# Designing an antibody Fv against a bacterial (2Fe-2S)-binding protein

Target sequence: MTFQRACSLAEVPTDEALGVNIGAYGVAVARDGDEVFAIQDLCSHAAVALSEGEVADCTVECWLHGSRFDLRTGKPTGLPATEPVATFPVEVRDTPDGPDVYVDTTTTLNGVTPS

Starting Fv: VH: EVQLVQSGPELKKPGASVKVSCKASGYTPIFYPMNWVRQAPGQGLEWMGWILIHNGEPTYADDFKGRFVFSLDTSVSTAYLQISSLKAEDTAVYYCERLAKESNWGQGTLVTVSS VL: DIQVTQSPSSLSASVGDRVTITCITSTDIINMLNWYQQKPGKVPKLLISGASRLRPGVPSRFSGSGSGTDFTLTISSLQPEDVATYYCLQTYETPQTFGQGTKVEIK

Modelled complex:
């Protein structure tokens, strides 16, 4: 388990995700209310970044084809996507400058191999 | 805003090699494939393949397996296309393209191969 | 590999005409087809993704439709600045495949 700092919590939008690099992986950091999520940024069904898509109702949309992915499970909610994306452990840590988001890309919550 | 700036036109003889660069400037989103697209004079667009930014893994269309090599230098935010053993039929404009919400194409690099 | 057949190869129409361009794929690709515009001397531009999703900044006279194997790009009222070659691209699997292109001209 190796958590690395992804971003400040303040940087995370409410209506789209924030794309960051963590080690060898692109990560989409998103929030729904008080919960913060980190998923694989590369869409499983199209080679585009999920962080460029809309976040709503605890899902993120692939802007290219309109598939949505559940932020908790990484599962697509409908076609054309059929394969899930990796989900990563997240911690929100307080700092003197405000809360920061930490992500562990060495493990997944859903067992999907990140790409 | 991300801009893709390609290296200038090349005039080569058959049997030579060429290396086309595609430099991303501005804020670089975390994961997208860099696509390479060929357009021979007066002809249509031809998908050559892509390279994944996060791991440098290339995928080539069948006609481009062999003499065509995609690579990255992430320290300078640059993707490369190298073509070895140039043939007259390699004469074309070569584009790099980042498939993103704000779609980005390089300006194209004309490679002319003539004896 | 998925084959993509685009038709017509060229067309000539008057300003204000409705123009349609079709792409037919050899395999069901759901909605995984993009449309590109390349004006003379310019780089290609993505107009439509996912068969029907109009990209930001693209005029509303452009629309896309279809699913499965049959796809259509429509220009509801052709304008002089729409003179270009149009390409579809299947993104369902690698290698991705462009259609042959449709050259659109004004009469």
């Amino acid at each position: 388990m190796t958590f690395q700092r992804a971003c400040s919590l303040a940087e995370v939008p409410t209506d789209e995700a924030l794309g960051v690099n963590i080690g060898a992986y692109g990560v989409a950091v998103a929030r729904d209310g008080d919960e913060v999520f980190a998923i694989q940024d590369l869409c499983s069904h199209a080679a585009v970044a999920l962080s460029e898509g809309e976040v709503a109702d605890c899902t993120v949309e692939c802007w290219l084809h309109g598939s949505r992915f559940d932020l908790r499970t990484g599962k697509p909610t409908g076609l054309p996507a059929t394969e899930p994306v990796a989900t990563f452990p997240v911690e929100v840590r307080d700092t003197p400058d405000g809360p920061d988001v930490y992500v562990d890309t060495t493990t997944t919550l859903n067992g999907v191999t990140p790409s | 805003e991300v801009q893709l700036v390609q290296s200038g036109p090349e005039l080569k003889k058959p049997g030579a090699s060429v290396k086309v660069s595609c430099k991303a400037s501005g804020y670089t989103p975390i994961f997208y494939p860099m696509n390479w697209v060929r357009q021979a004079p007066g002809q249509g667009l031809e998908w050559m393949g892509w390279i994944l930014i996060h791991n440098g893994e290339p995928t080539y269309a069948d006609d481009f397996k062999g003499r065509f090599v995609f690579s990255l230098d992430t320290s300078v935010s640059t993707a490369y296309l190298q073509i070895s053993s140039l043939k007259a039929e390699d004469t074309a404009v070569y584009y790099c393209e980042r498939l993103a919400k704000e779609s980005n194409w390089g300006q194209g690099t004309l490679v002319t191969v003539s004896s | 590999d998925i084959q993509v057949t685009q038709s017509p190869s060229s067309l000539s129409a008057s300003v204000g005409d409705r123009v349609t361009i079709t792409c037919i794929t050899s395999t069901d690709i759901i909605n995984m087809l993009n449309w590109y515009q390349q004006k003379p001397g310019k780089v290609p531009k993505l107009l439509i993704s996912g068969a029907s999703r109009l990209r930001p900044g693209v005029p509303s006279r452009f629309s896309g439709s279809g699913s499965g194997t049959d796809f259509t790009l429509t220009i509801s009222s052709l304008q002089p600045e729409d003179v270009a070659t149009y390409y579809c691209l299947q993104t369902y699997e690698t290698p991705q495949t462009f259609g042959q292109g449709t050259k659109v001209e004004i009469k």

Numbering is sequential along each chain. The heavy chain meets the target around G19–G26, D41, A47, V48 and E52. The light chain covers target H45, E61–G66 and P80, and both chains reach W63 and L64. All structures and binding effects here are computed, not measured. Each candidate is made from, and compared with, the best design so far.

## The light chain near target L64 and H65

Problem: Light-chain N34, in CDR-L1, only grazes target L64. What does N34H do?

Solution: It is predicted to strengthen binding and is kept. The larger ring packs against L64, which may outweigh losing the hydrogen bond from light-chain T91 to target H65.

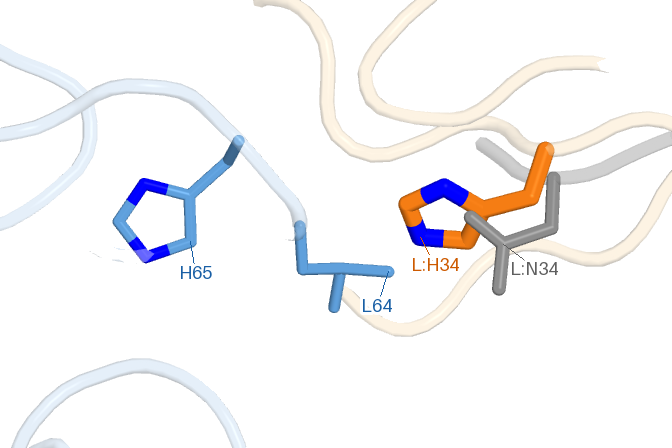
Light-chain N34H near target L64 and H65, with the old side chain gray, the new one orange and the target blue. Here and below, any dashes link polar atoms that lie close in one sampled model; only those that persist from model to model count as bonds in the text.

Problem: Light-chain T91, in CDR-L3, now just brushes target L64. How does T91D fare?

Solution: It is computed to be unfavorable and is dropped. Light-chain D91 and H34 both hydrogen-bond to target H65, but in this setting the bonds may not repay the cost of partly burying a charge.

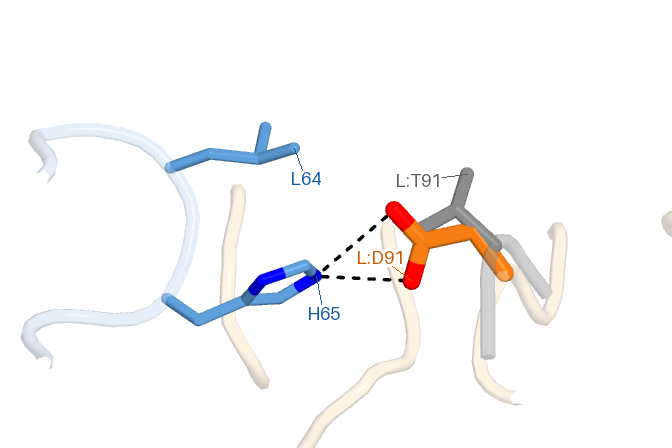
Light-chain T91D near target L64 and H65.

## The heavy-chain loops and their neighbors

Problem: Heavy-chain E102, in CDR-H3, has no lasting target contact. Does E102N matter?

Solution: Predicted binding is about the same, so E102 stays. Asparagine makes no steady contact either.

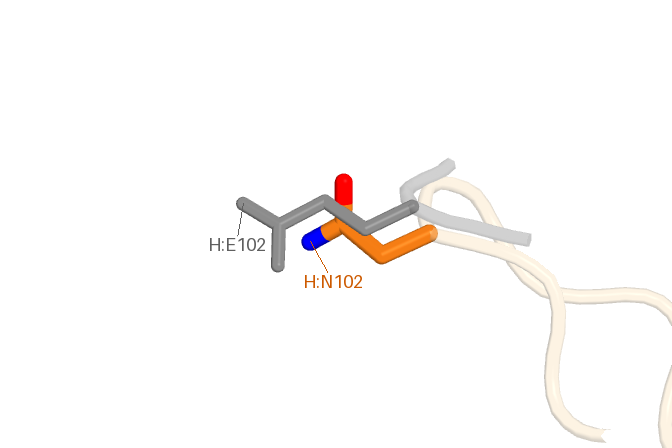
Heavy-chain E102N, with no target residue close enough to draw.

Problem: Heavy-chain F31, in CDR-H1, rests on target N21 and A24–G26. What follows from F31L?

Solution: This substitution is predicted to weaken binding and is discarded. Leucine touches target G26 and D41 but leaves N21, A24 and Y25, probably covering this surface less well than the ring.

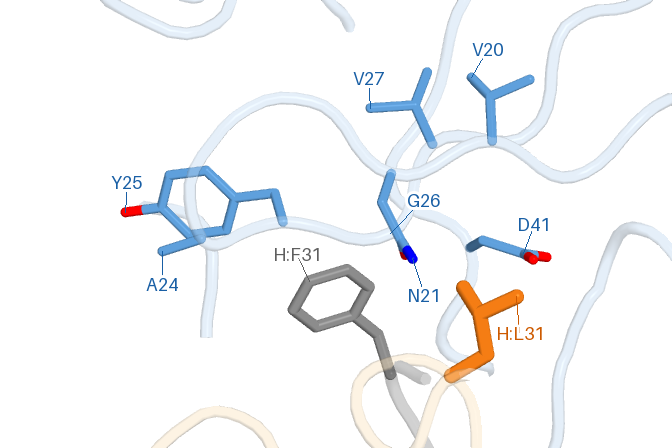
Heavy-chain F31L near target N21, A24, Y25, G26 and D41.

Problem: Heavy-chain P29 lies on target G19, and heavy-chain A100 skims E52 and W63. Light-chain M32 packs against target H45, H65 and P80, while light-chain Y92 grazes H45. What if heavy-chain P29R and A100S join light-chain M32Y and Y92H?

Solution: The candidate is computed to be unfavorable and is dropped. Light-chain Y32 keeps methionine's contacts and hydrogen-bonds to the target P80 backbone, but heavy-chain R29 leaves target G19. No single cause is isolated.

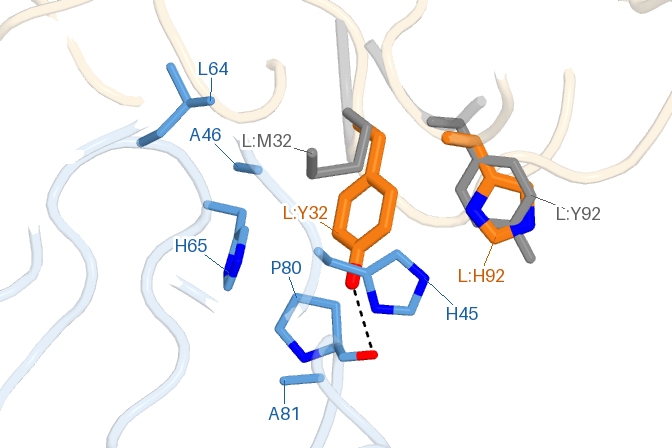
Light-chain M32Y and Y92H near target H45, H65 and P80.

Problem: Heavy-chain P33, in CDR-H1, packs against target A47. What is the effect of P33Q?

Solution: It is predicted to strengthen binding greatly and is carried forward. Glutamine still touches A47, while heavy-chain Y32 gains contact with A47 and heavy-chain I30 with target V20. Removing proline's backbone constraint may let the loop settle differently.

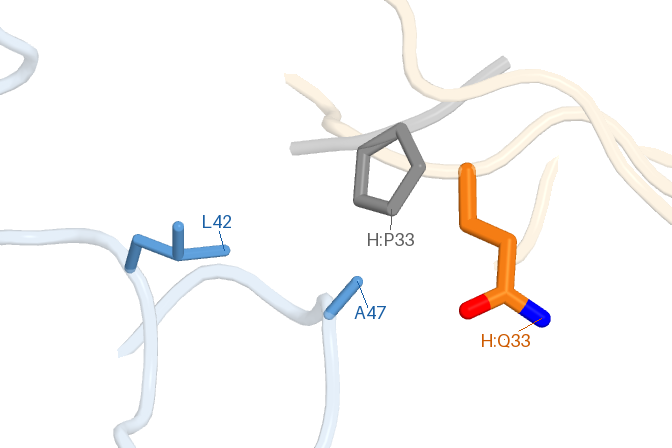
Heavy-chain P33Q near target L42 and A47.

Problem: Heavy-chain Y32 now hydrogen-bonds to target D41 and packs against D41, L42 and A47–A49. How does Y32L compare?

Solution: Computed to be strongly unfavorable, it is rejected. Leucine retains only target A49, apparently lacking both the ring's breadth and the hydroxyl's reach.

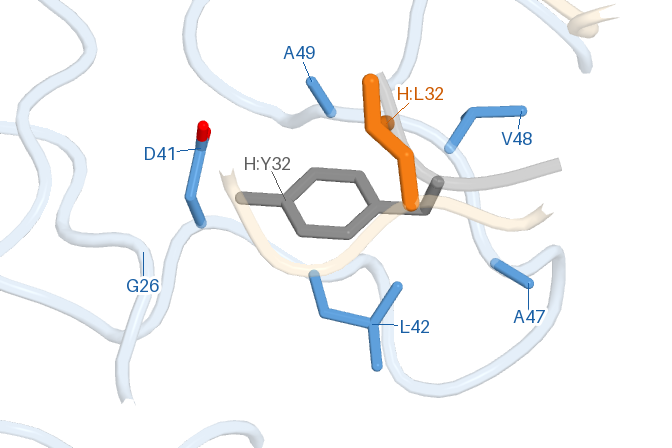
Heavy-chain Y32L near target D41, L42 and A47–A49.

## Both chains across the site

Problem: Heavy-chain I30 covers target G19–N21, Y32 bonds to target D41, and L99 contacts target V48 and W63. Light-chain framework residue S49 hydrogen-bonds to the target backbone at W63 and L64. What do heavy-chain I30F, Y32F and L99I do with light-chain S49R?

Solution: They are predicted to weaken binding sharply and are dropped. Light-chain R49 forms a salt bridge with target E61, but the pose shifts. Heavy-chain F32 cannot hydrogen-bond to D41, and light-chain G50 loses its backbone bond to L64. The added bulk may prevent a close fit.

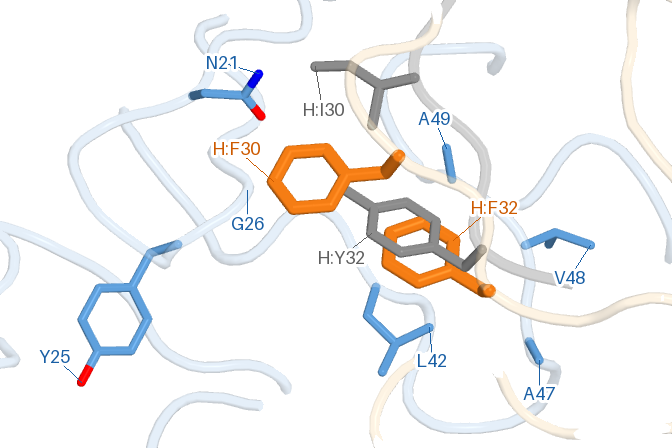
Heavy-chain Y32F and I30F near target N21, Y25, G26, L42 and A47–A49.

Problem: Heavy-chain P29, F31 and E57 now lack steady target contacts, and light-chain H34 packs against target L64. How do heavy-chain P29S, F31S and E57K fare with light-chain H34N?

Solution: The set is computed to be unfavorable and is not kept. Heavy-chain S31 hydrogen-bonds to the target backbone at D41 and A49, but heavy-chain Y32 loses its packing on D41, and light-chain N34 only brushes L64. The new bonds may come at the expense of packing.

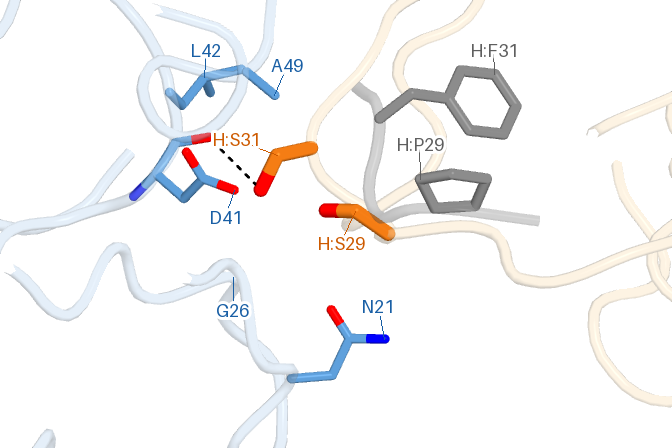
Heavy-chain F31S and P29S near target N21, D41 and A49, with the old binder laid onto the new pose.

Problem: Heavy-chain L99 and K101 flank target W63, and K101 hydrogen-bonds to target E52. Light-chain S49 and R53 bond to the W63 backbone, and R53 forms a salt bridge with target E61. What about heavy-chain L99F and K101I with light-chain S49Y and R53Y?

Solution: This candidate is predicted to weaken binding greatly and is discarded. Packing on W63 persists, but light-chain Y49 makes no backbone bonds and Y53 loses steady contact altogether. Greasier side chains probably cannot replace this polar network.

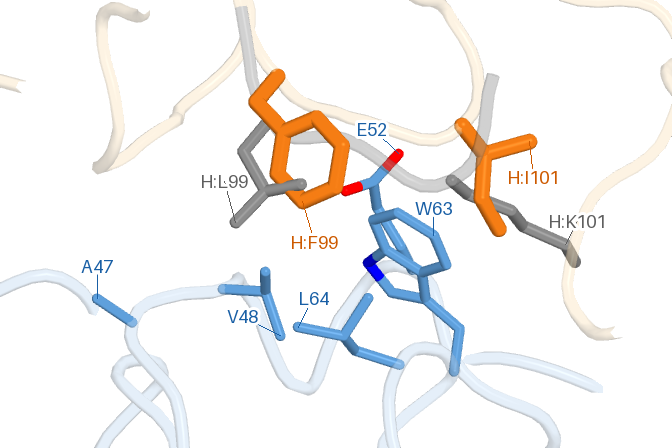
Heavy-chain K101I and L99F near target V48, E52, W63 and L64.

Problem: Heavy-chain I30 and Y32 cover target G19–N21 and the D41 patch, while heavy-chain L99 and K101 meet target V48, E52 and W63. What comes of I30Y, Y32F, L99P and K101R?

Solution: Together they are computed to be highly unfavorable, and none is kept. Heavy-chain R101 gains a salt bridge with target E16, but F32 loses the D41 hydrogen bond and P99 barely reaches the target. Either loss could contribute.

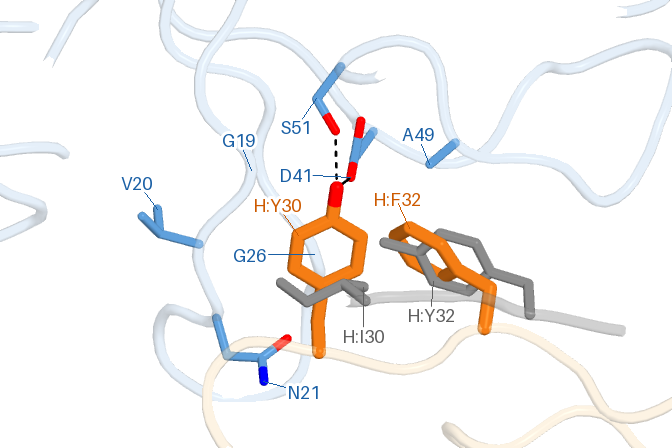
Heavy-chain Y32F and I30Y near target G19–N21, D41 and A49.

Problem: Light-chain I30 rests on target P80 and light-chain H34 on target L64. Heavy-chain E102 and light-chain T91 have no steady contacts. What happens with heavy-chain E102N plus light-chain I30P, H34N and T91D?

Solution: The combination is predicted to strengthen binding and becomes the best design so far. Light-chain D91 hydrogen-bonds to and packs against target H65, although light-chain P30 leaves P80. Since T91D was computed to be unfavorable beside H34, aspartate may fit better beside the smaller N34, but no substitution can be credited alone.

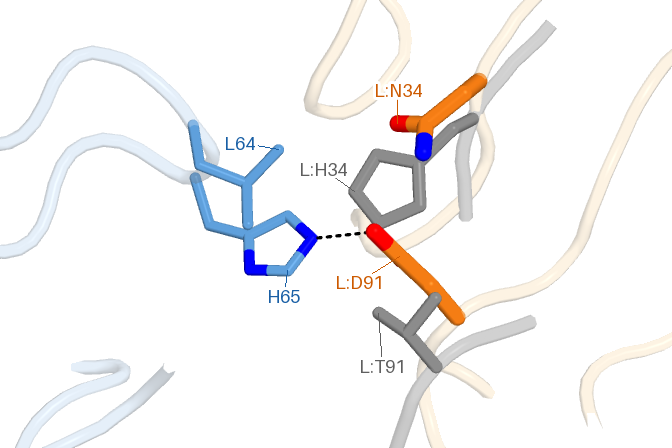
Light-chain T91D and H34N near target L64 and H65.

## CDR-H1 and the residues around target W63

Problem: Heavy-chain I30 lies against target G19–N21. What does I30S do?

Solution: It is computed to be unfavorable, so isoleucine stays. Serine hydrogen-bonds to target D41 and S51 instead, which seems a poor exchange for packing on the strand.

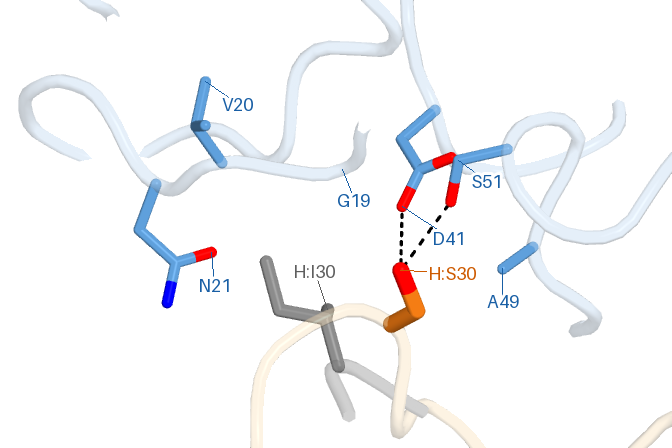
Heavy-chain I30S near target G19–N21, D41 and S51.

Problem: In the heavy chain, I30 contacts target G19–N21, H54 target L42, and L99 target V48 and W63, while A100 skims target E52 and W63. How do I30L, H54M, L99H and A100M fare?

Solution: They are predicted to weaken binding considerably and are dropped. Heavy-chain M100 packs against E52, but L30 loses N21, M54 only grazes L42, and H99 trades W63 for target L64. These losses may add up.

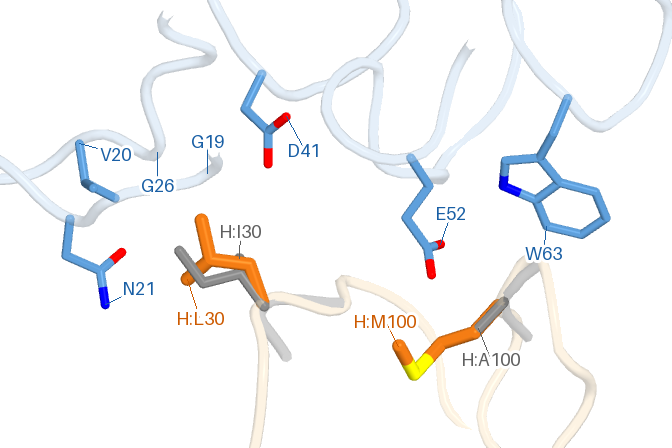
Heavy-chain I30L and A100M near target G19–N21, E52 and W63.

Problem: Light-chain R55, in CDR-L2, packs against target W63 and hydrogen-bonds to its backbone. What about R55L?

Solution: The substitution is computed to be roughly neutral and is not adopted. Leucine keeps the packing, suggesting that this hydrogen bond adds little.

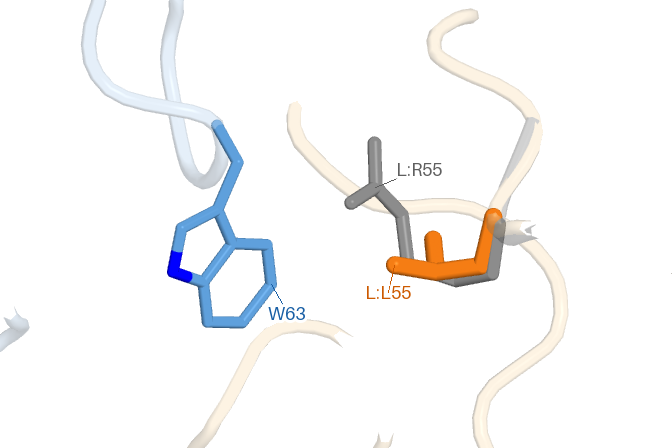
Light-chain R55L beside target W63.

Problem: Heavy-chain I30 covers target G19–N21, Q33 brushes target A47, and L99 meets target V48 and W63. Light-chain S49 bonds to the target backbone at W63 and L64. What follows from heavy-chain I30N, Q33E and L99A with light-chain S49N?

Solution: The candidate is computed to be very unfavorable and is rejected. Light-chain N49 preserves the backbone bonds, but heavy-chain N30 turns to target D41 and S51, and A99 barely reaches its partners. Lost hydrophobic packing is a plausible cause.

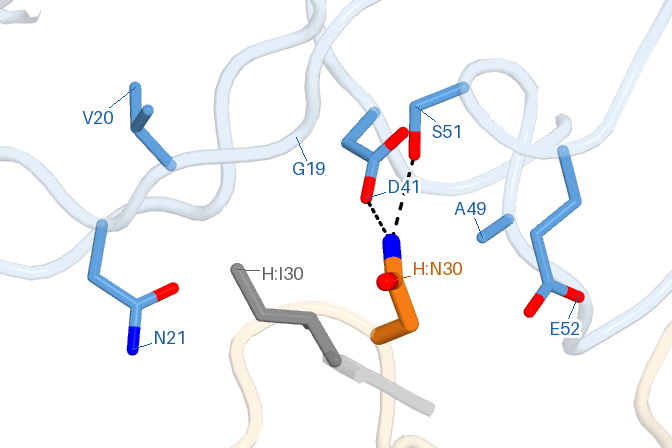
Heavy-chain I30N near target G19–N21, D41 and S51.

Problem: Heavy-chain Y32 spans target D41, L42 and A47–A49, with a hydrogen bond to D41. What does Y32N do?

Solution: It is predicted to weaken binding greatly and is dropped. Asparagine only grazes A47–A49, and heavy-chain I30 loses target V20 and N21. As with leucine, a shorter side chain seems unable to span the patch.

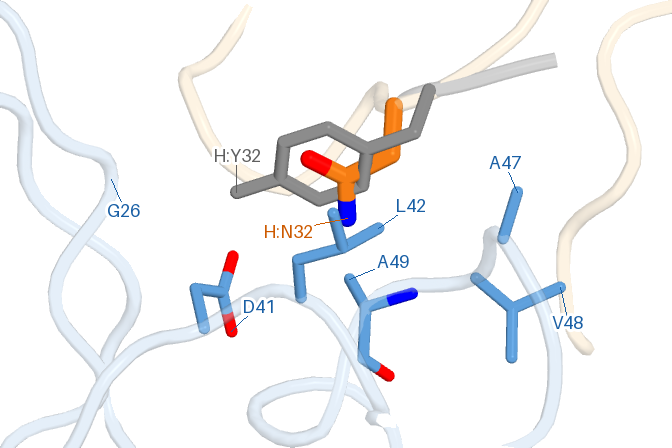
Heavy-chain Y32N near target D41, L42 and A47–A49.

## The whole interface

The best design overall is: VH: EVQLVQSGPELKKPGASVKVSCKASGYTPIFYQMNWVRQAPGQGLEWMGWILIHNGEPTYADDFKGRFVFSLDTSVSTAYLQISSLKAEDTAVYYCERLAKNSNWGQGTLVTVSS VL: DIQVTQSPSSLSASVGDRVTITCITSTDIPNMLNWYQQKPGKVPKLLISGASRLRPGVPSRFSGSGSGTDFTLTISSLQPEDVATYYCLQDYETPQTFGQGTKVEIK

It differs from the start by heavy-chain P33Q and E102N and light-chain I30P and T91D. It is predicted to bind much more strongly, with a confidently modelled interface.

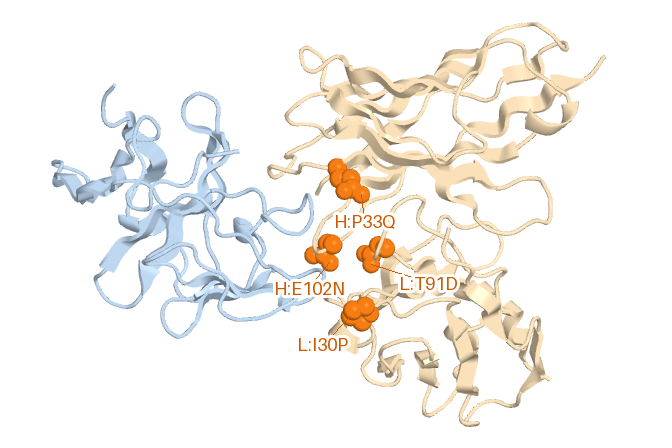
The final complex, with the target pale blue, the binder pale orange and side chains that differ from the start as orange spheres.

In the heavy chain, the predictions favor tyrosine at 32 across target D41, L42 and A47–A49, hydrophobic isoleucine at 30 against G19–N21, and glutamine over proline at 33. Heavy-chain L99 and K101 hold target V48, E52 and W63, though they were changed only in combinations.

In the light chain, the predictions favor retaining small, polar S49 and G50 along the target W63–L64 backbone, and positively charged R53 opposite target E61, again on evidence from combined changes. Light-chain M32 covers target H45, H65 and P80. Aspartate at light-chain 91 suits target H65 in the combination containing N34, while position 55 accepts leucine as well as arginine.

The predictions argue against shrinking heavy-chain 32, placing small polar residues at heavy-chain 30, crowding light-chain 49, or trading established packing for an extra hydrogen bond or salt bridge.